A small protein whose sequence mixes many charged residues with nonpolar ones poses a problem of balance: a partner must bury greasy surface while compensating the polar groups it strips of water. The target here was citrate lyase acyl carrier protein from Bacillota, and the binder was a nanobody, numbered sequentially along its chain. All structures and effects on binding were computed predictions, and none was measured.

Target: MKLIRNGTCGSLQSNDCLVKVSKNSSNENKIIIESIVKEEFGEEIQEVIVNKLNELDIESCIVEIEDKGALNFTISARVETAIRRAI

Starting nanobody: QVQLQESGGGLVQAGGSLRLSCAASAALTDNVVVGWYRQAPGKERAAAAAARGGRIIYAADSVKGRFTISRDNAKNTVYLQMNSLKPEDTAVYYCAAVDIDAGATEYWGQGTQVTVSS

Backbone model:
């Protein structure tokens, strides 16, 4: 699937995350993570996002996430919702 | 305020199946994700699987294809069907619910023990 607009989902509240997705000019996905637990869980957060993008067959987008300690399935749900708002 | 209560845990042989229930004290809207975390002995609690509106939206690689989630809205209950169980699935299983449209209020159950013998 290809993005045709920007998409946003979530909030900066405690235990939540704010996800923004947009078109990427290159033919790859780019993931930008800001998280209060980035040093300990940044690789896990990236893995959740990559797995969701692969599930949705997204090959080229920019995902920006600001995480305030969200659960893995919250991150997955926010990413999916943001993508669906962008296609 | 929503309260969650897990049930259905127990002892099962490897290769067997078990169904866990997560009963909610109030109706779960389609904006609520219900998921299952598990904590194995000596390990941190880790996400297993989660669904929104009856559709899996997250599953750990270790459980893909083996665990499914269903919802009975009339009973405000979510089920975790666990098939082809392995000893490494031994853990306390926690159900959690999160409303994803505004703020991420988390509701947690108290946990139910699942033990898979070899």
């Amino acid at each position: 699937m290809k993005l045709i607009r920007n998409g946003t989902c979530g909030s900066l509240q405690s235990n939540d995350c704010l996800v923004k997705v947009s078109k990427n000019s290159s033919n790859e996905n780019k993931i930008i993570i800001e998280s209060i637990v980035k040093e300990e869980f940044g690789e896990e957060i990236q893995e959740v996002i990559v797995n969701k993008l692969n599930e949705l067959d997204i090959e080229s987008c920019i995902v920006e996430i600001e995480d305030k300690g969200a659960l893995n399935f919250t991150i997955s749900a926010r990413v999916e919702t943001a993508i669906r708002r962008a296609i | 305020q929503v309260q969650l209560q897990e049930s259905g845990g127990g002892l099962v042989q490897a290769g067997g199946s078990l169904r866990l229930s997560c009963a909610a004290s109030a109706a779960l809207t389609d904006n609520v994700v219900v998921g299952w975390y598990r904590q194995a002995p000596g390990k941190e609690r880790a996400a297993a699987a989660a669904a929104r509106g009856g559709r899996i939206i997250y599953a750990a690689d270790s459980v893909k294809g083996r665990f499914t989630i269903s919802r009975d809205n009339a009973k405000n209950t979510v089920y975790l069907q666990m098939n082809s169980l392995k000893p490494e699935d031994t853990a306390v299983y926690y159900c959690a619910a999160v409303d994803i449209d505004a703020g991420a209020t988390e509701y947690w159950g108290q946990g139910t023990q699942v033990t898979v013998s070899s």

## Variant 1

The binder's arginine 55 went to asparagine and tyrosine 58 to serine in CDR2, with alanine 104 to leucine in CDR3. The starting design had no reliable placement on the target, so its residues had no assignable contacts. The substitutions were expected to lower affinity, and the variant was equally unplaced.

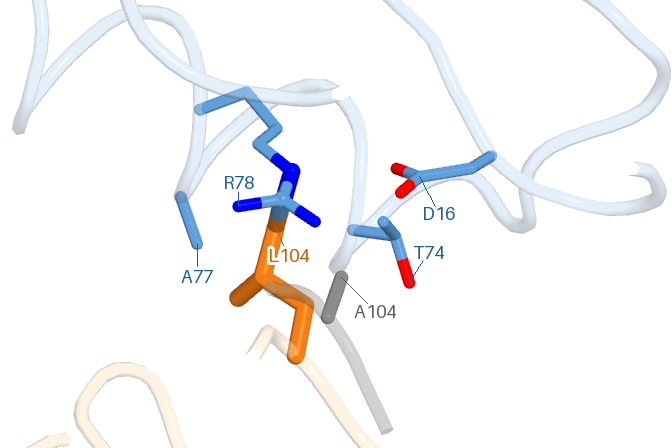
Alanine 104 to leucine near target Asp16 and Arg78, with the old binder overlaid on the new pose (old side chain gray, new orange, target blue). Throughout, dashed lines are the polar contacts of just the one model drawn; only those that persist from model to model count as bonds in the text.

## Variant 2

The starting design next took threonine 29 to serine and valine 33 to isoleucine in CDR1, and isoleucine 57 to glutamate in CDR2. These rendered it less sticky in the prediction. No dependable interface emerged to explain why.

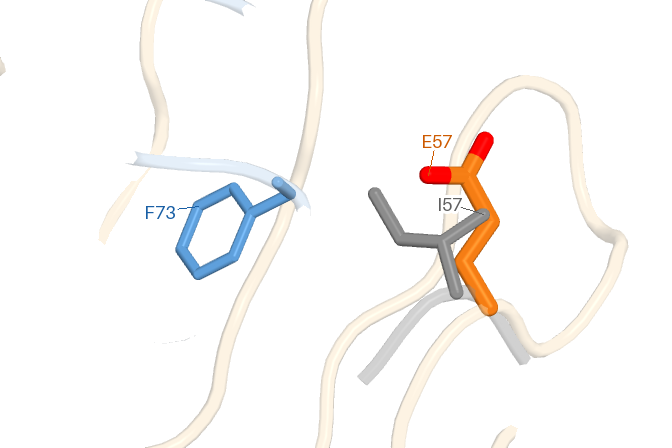
Isoleucine 57 to glutamate near target Phe73, with the old binder overlaid on the new pose.

## Variant 3

Isoleucine 56 to proline and tyrosine 58 to phenylalanine in the binder's CDR2 accompanied aspartate 101 to serine in CDR3. The set seemed to hurt predicted binding. It removed a backbone NH, a hydroxyl and a charge, but the uncertain docking left the cause open.

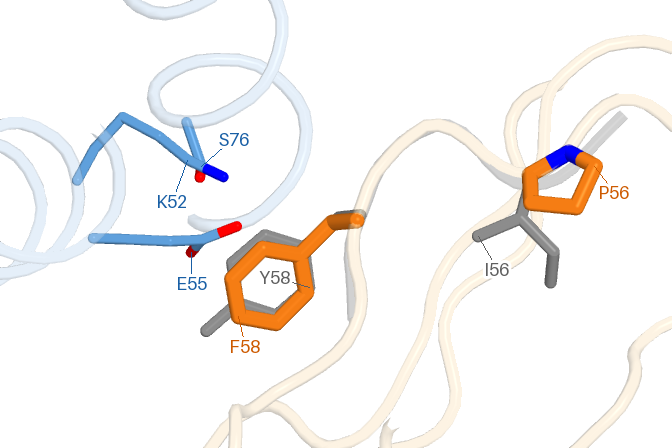
Tyrosine 58 to phenylalanine and isoleucine 56 to proline near target Lys52, Glu55 and Ser76, with the old binder overlaid.

## Variant 4

The binder's CDR2 received arginine 55 to leucine and tyrosine 58 to proline, and CDR3 received valine 98 to asparagine. The computed effect on binding was detrimental, again without a trustworthy complex.

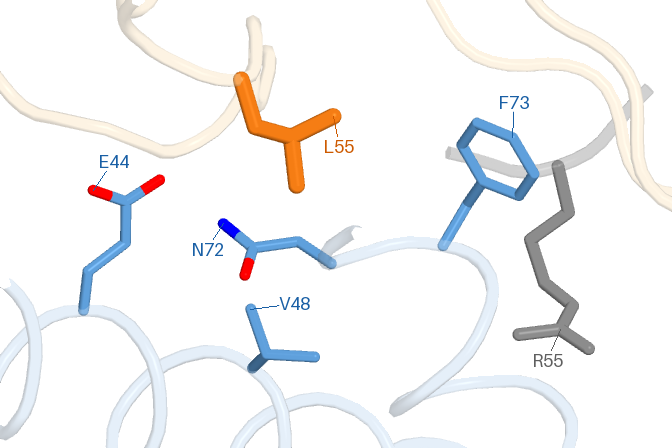
Arginine 55 to leucine near target Val48, Asn72 and Phe73, with the old binder overlaid.

## Variant 5

Alanine 50 to glycine and tyrosine 58 to phenylalanine trimmed the binder's CDR2, while glycine 103 to leucine enlarged CDR3. Together they were expected to weaken binding. Exchanging glycines can alter loop flexibility, though no firm pose supported that explanation.

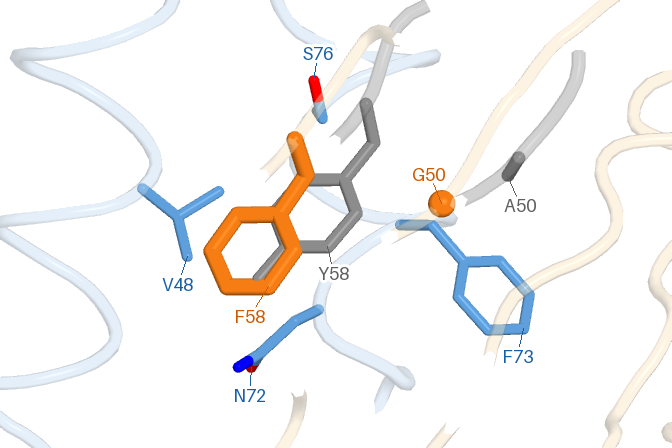
Tyrosine 58 to phenylalanine and alanine 50 to glycine near target Asn72, Phe73 and Ser76.

## Variant 6

Valine 33 to methionine and glycine 35 to glutamine added bulk to the binder's CDR1, and isoleucine 56 to aspartate added charge to CDR2. Affinity was predicted to fall, and the nanobody's position remained unresolved.

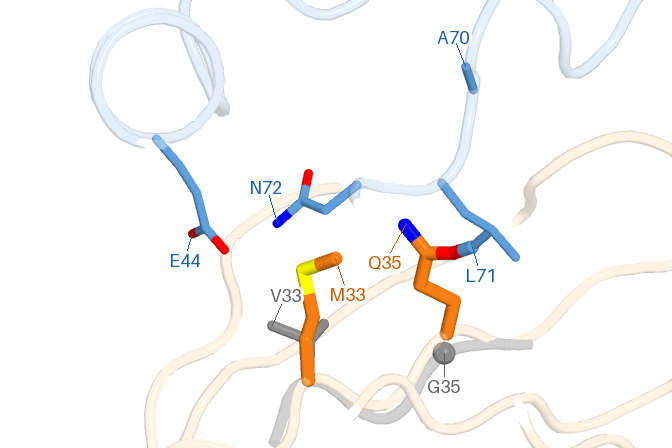
Valine 33 to methionine and glycine 35 to glutamine near target Glu44, Leu71 and Asn72, with the old binder overlaid.

## Variant 7

The binder's CDR2 took alanine 50 to proline, arginine 52 to glutamate and tyrosine 58 to serine. The modelled variant was less sticky and had no credible contacts to interpret. The starting design remained the running best.

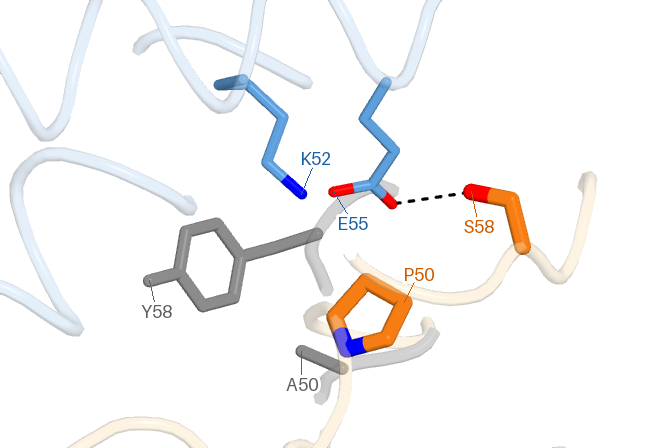
Tyrosine 58 to serine and alanine 50 to proline near target Lys52 and Glu55, with the old binder overlaid.

## Variant 8

Isoleucine 56 to arginine in CDR2 joined valine 98 to isoleucine and alanine 104 to valine in CDR3, all replacing binder residues without known partners. They seemed to help predicted binding greatly, and all were carried into a new running best.

A defined interface appeared. Binder Ile98 rested against target Phe73 and Thr74, Val104 lay against target Asp16, and Arg56 had no consistent partner. The branched side chains may have stiffened CDR3 and supplied surface to bury, while arginine may have suited a solvent-facing position. No substitution could be credited alone.

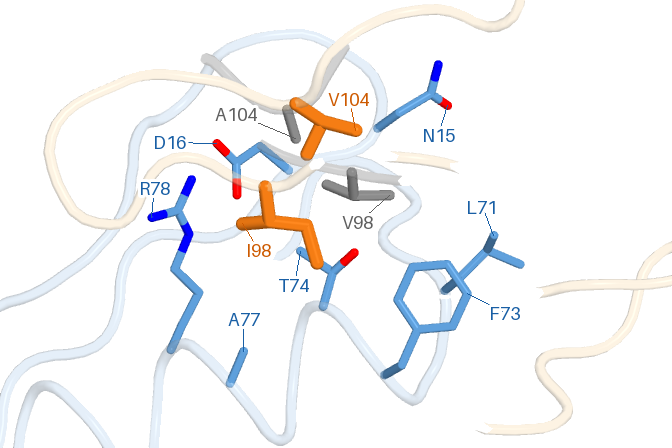
Alanine 104 to valine and valine 98 to isoleucine near target Asp16, Phe73 and Thr74, with the old and new side chains drawn.

## Variant 9

The binder's CDR3 took isoleucine 98 back to valine, isoleucine 100 to valine and glutamate 106 to aspartate. Ile98 had touched target Phe73 and Thr74. Ile100 had leaned on target Thr81 and hydrogen-bonded through its backbone to Arg78, while Glu106 had no steady contact. The computed effect was favorable, and this variant became the running best.

Val98 kept the same partners, so the larger isoleucine was evidently dispensable. Val100 retained its contacts and gained a backbone hydrogen bond to target Arg85; Asp106 stayed unengaged. Smaller side chains may have let the loop settle nearer the target's helix, although their contributions were not separated.

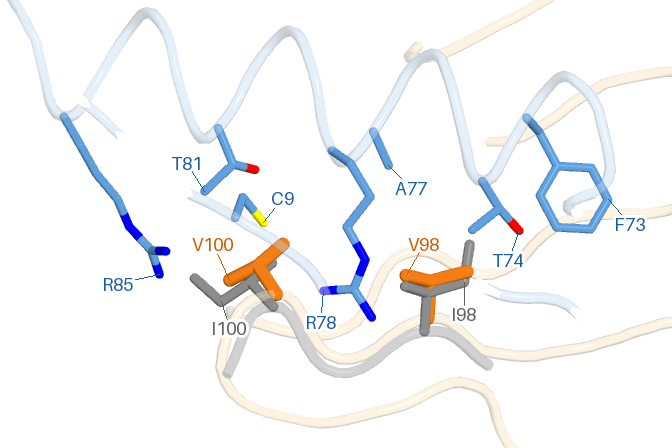
Isoleucine 100 to valine and isoleucine 98 to valine near target Phe73, Arg78, Thr81 and Arg85.

## Variant 10

The binder received arginine 56 to leucine, valine 100 to leucine and glycine 103 to arginine. In the running best, Arg56 grazed target Lys52 and Glu55, Val100 engaged Arg78, Thr81 and Arg85, and Gly103 brushed Gln13, Asp16 and Arg78. The substitutions were expected to weaken binding severely, and the defined pose was lost. Leucine may have displaced the hydrogen-bonding backbone at 100, or the new arginine may have repelled target Arg78.

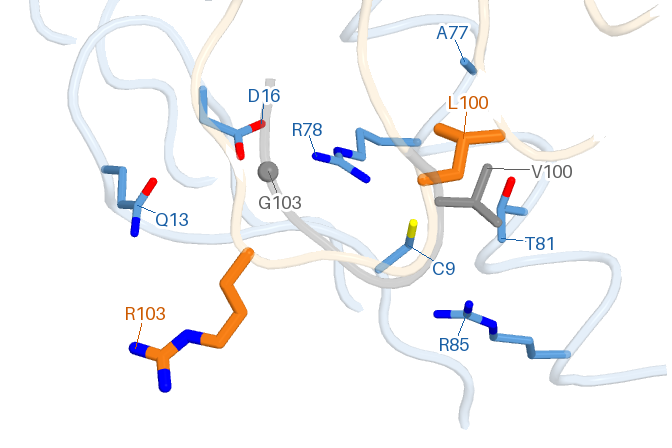
Valine 100 to leucine and glycine 103 to arginine near target Asp16, Arg78, Thr81 and Arg85.

## Variant 11

Arginine 56 to tyrosine, tyrosine 58 to serine and aspartate 101 to proline were made in the running best. Beyond Arg56's slight contacts, binder Tyr58 had hydrogen-bonded to target Asn72 and packed against Asn72, Phe73 and Ser76, while Asp101 had formed a salt bridge with target Arg85. Affinity was predicted to drop sharply, with no reliable docking. Serine could hardly replace an aromatic ring, nor proline a carboxylate, so two anchors were probably lost together.

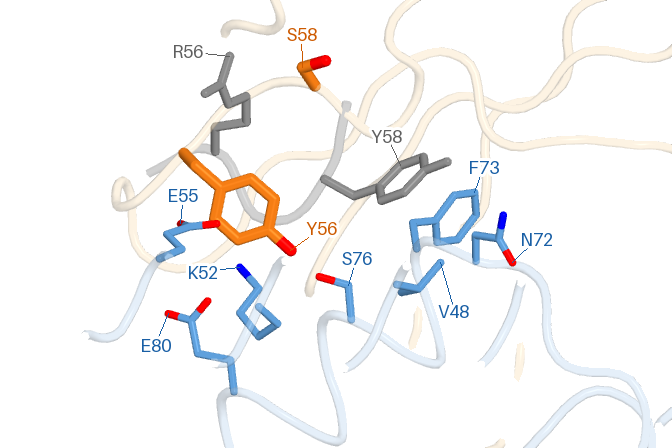
Tyrosine 58 to serine and arginine 56 to tyrosine near target Lys52, Asn72 and Phe73, overlaid on the earlier pose.

## Variant 12

The binder took glycine 35 to leucine, arginine 55 to glutamate and tyrosine 58 to glutamate. Gly35 had just reached target Phe73, beside Tyr58's contacts. Arg55 had paired with target Glu80, while lying near the like-charged Arg84. The changes rendered the modelled binder far less sticky and its placement uncertain. Glutamate at 55 might have suited Arg84 but would have opposed Glu80, and a charge at 58 was probably a poor neighbor for Phe73.

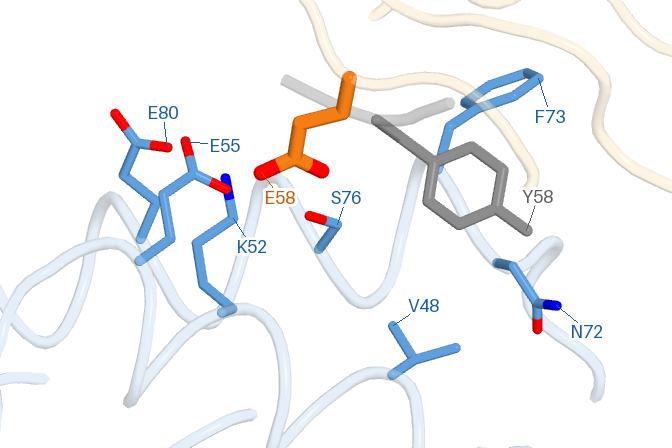
Tyrosine 58 to glutamate near target Asn72, Phe73 and Ser76, overlaid on the earlier pose.

## Variant 13

Alanine 50 to leucine, arginine 55 to leucine and alanine 96 to methionine came next. Binder Ala50 had packed against target Phe73, CDR3's Ala96 had skimmed it, and Arg55 had bridged to Glu80. The set seemed to hurt predicted binding badly, leaving no convincing complex. The small alanines may have been making room for the target's ring, and leucine could not preserve the ion pair.

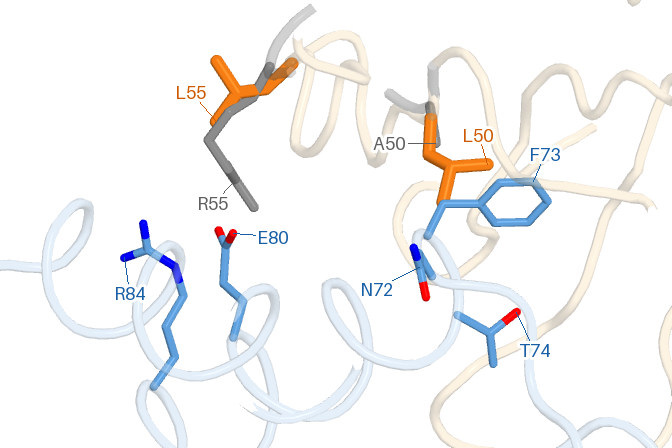
Alanine 50 to leucine and arginine 55 to leucine near target Phe73, Glu80 and Arg84, overlaid on the earlier pose.

## Variant 14

The binder received isoleucine 57 to serine, tyrosine 58 to isoleucine and aspartate 99 to tryptophan. Ile57 had covered target Ser76 and Ala77, with backbone hydrogen bonds to Lys52 and Ser76. Tyr58 had lain against target Asn72, Phe73 and Ser76, and Asp99's backbone had bonded to Arg78. The computed effect was strongly detrimental, and the pose became unreliable. CDR2 probably lost packing, while tryptophan may have distorted CDR3.

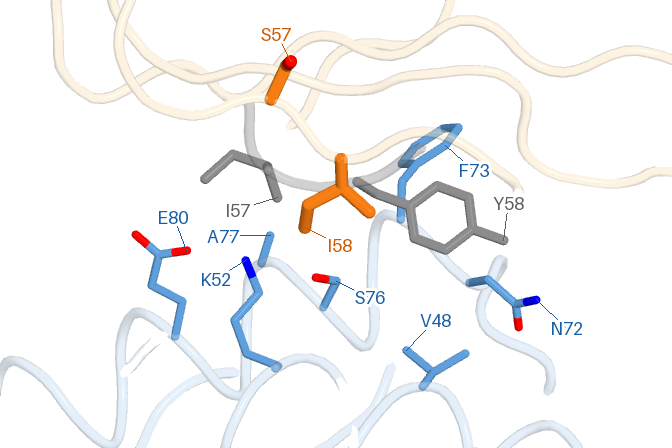
Tyrosine 58 to isoleucine and isoleucine 57 to serine near target Asn72, Phe73 and Ser76, overlaid on the earlier pose.

## Variant 15

Arginine 55 to lysine, isoleucine 57 to asparagine and valine 100 to lysine altered the binder's partners for target Glu80, Ser76 and Thr81, respectively. They were expected to weaken binding greatly, and no firm interface survived. Lysine preserved the charge at 55, but at 100 it would have brought a cation near target Arg78 and Arg85. Asparagine may also have packed less well than isoleucine.

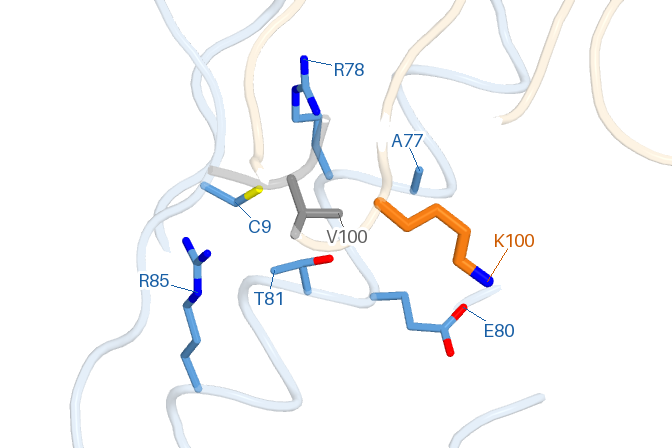
Valine 100 to lysine near target Arg78, Thr81 and Arg85.

## Variant 16

The binder took glycine 35 to proline, glycine 103 to glutamine and valine 104 to isoleucine. The glycines had only brushed the target, Gly35 at Phe73 and Gly103 around Asp16 and Arg78, while Val104 had packed against Asp16. Affinity was expected to fall steeply, and the docking lost definition. Such light contacts explained little; the glycines may instead have provided clearance or a needed backbone shape.

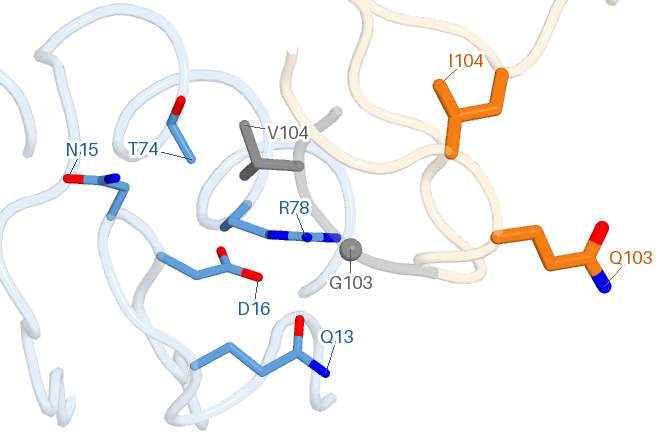
Valine 104 to isoleucine and glycine 103 to glutamine near target Gln13, Asp16 and Arg78, overlaid on the earlier pose.

## Variant 17

Arginine 55 to asparagine, aspartate 101 to glutamine and alanine 102 to glutamine placed neutral amides on the binder. Arg55 and Asp101 had formed salt bridges with target Glu80 and Arg85, and Ala102's backbone had bonded to Arg78. The modelled variant was far less sticky and lacked a dependable pose. Amides could offer hydrogen bonds, but probably could not replace the complementary charges.

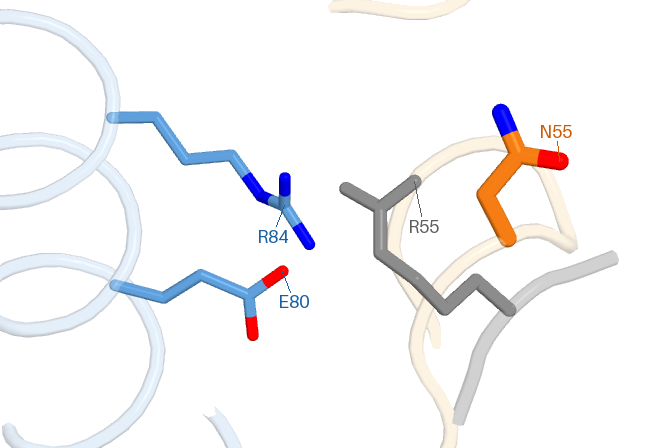
Arginine 55 to asparagine near target Glu80 and Arg84, overlaid on the earlier pose.

## What the target favored

Variant 9 was the best overall, with a confidently modelled interface and far better predicted binding than the start. It retained isoleucine 56 to arginine, isoleucine 100 to valine, alanine 104 to valine and glutamate 106 to aspartate.

Final nanobody: QVQLQESGGGLVQAGGSLRLSCAASAALTDNVVVGWYRQAPGKERAAAAAARGGRRIYAADSVKGRFTISRDNAKNTVYLQMNSLKPEDTAVYYCAAVDVDAGVTDYWGQGTQVTVSS

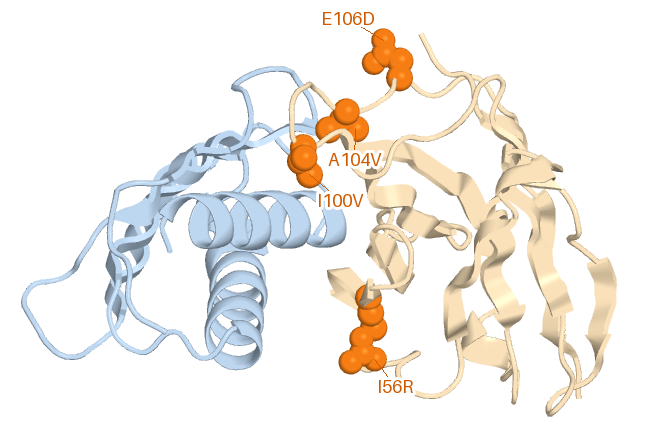
The final complex, with the target pale blue, the binder pale orange and side chains differing from the start as orange spheres.

The predictions favored a fitted nonpolar surround for target Phe73, built from binder Ala50, Tyr58 and Val98 with framework Tyr37 and Ala47. Binder Val33 and Ile57 covered target Ala77, while framework Arg45 hydrogen-bonded to target Asn15 and the backbone of Gly69.

Along the target's charged helix, they favored arginine at binder position 55 for Glu80 and aspartate at 101 for Arg85, with the backbone of binder residues 99, 100 and 102 bonding to Arg78. Compact valines suited positions 100 and 104. Because substitutions always came in groups, these preferences remained inferences. The predictions argued against crowding Phe73, replacing Tyr58 or Ile57, enlarging binder glycines 35 and 103, removing the salt bridges, and bringing positive charge near target Arg78 and Arg85.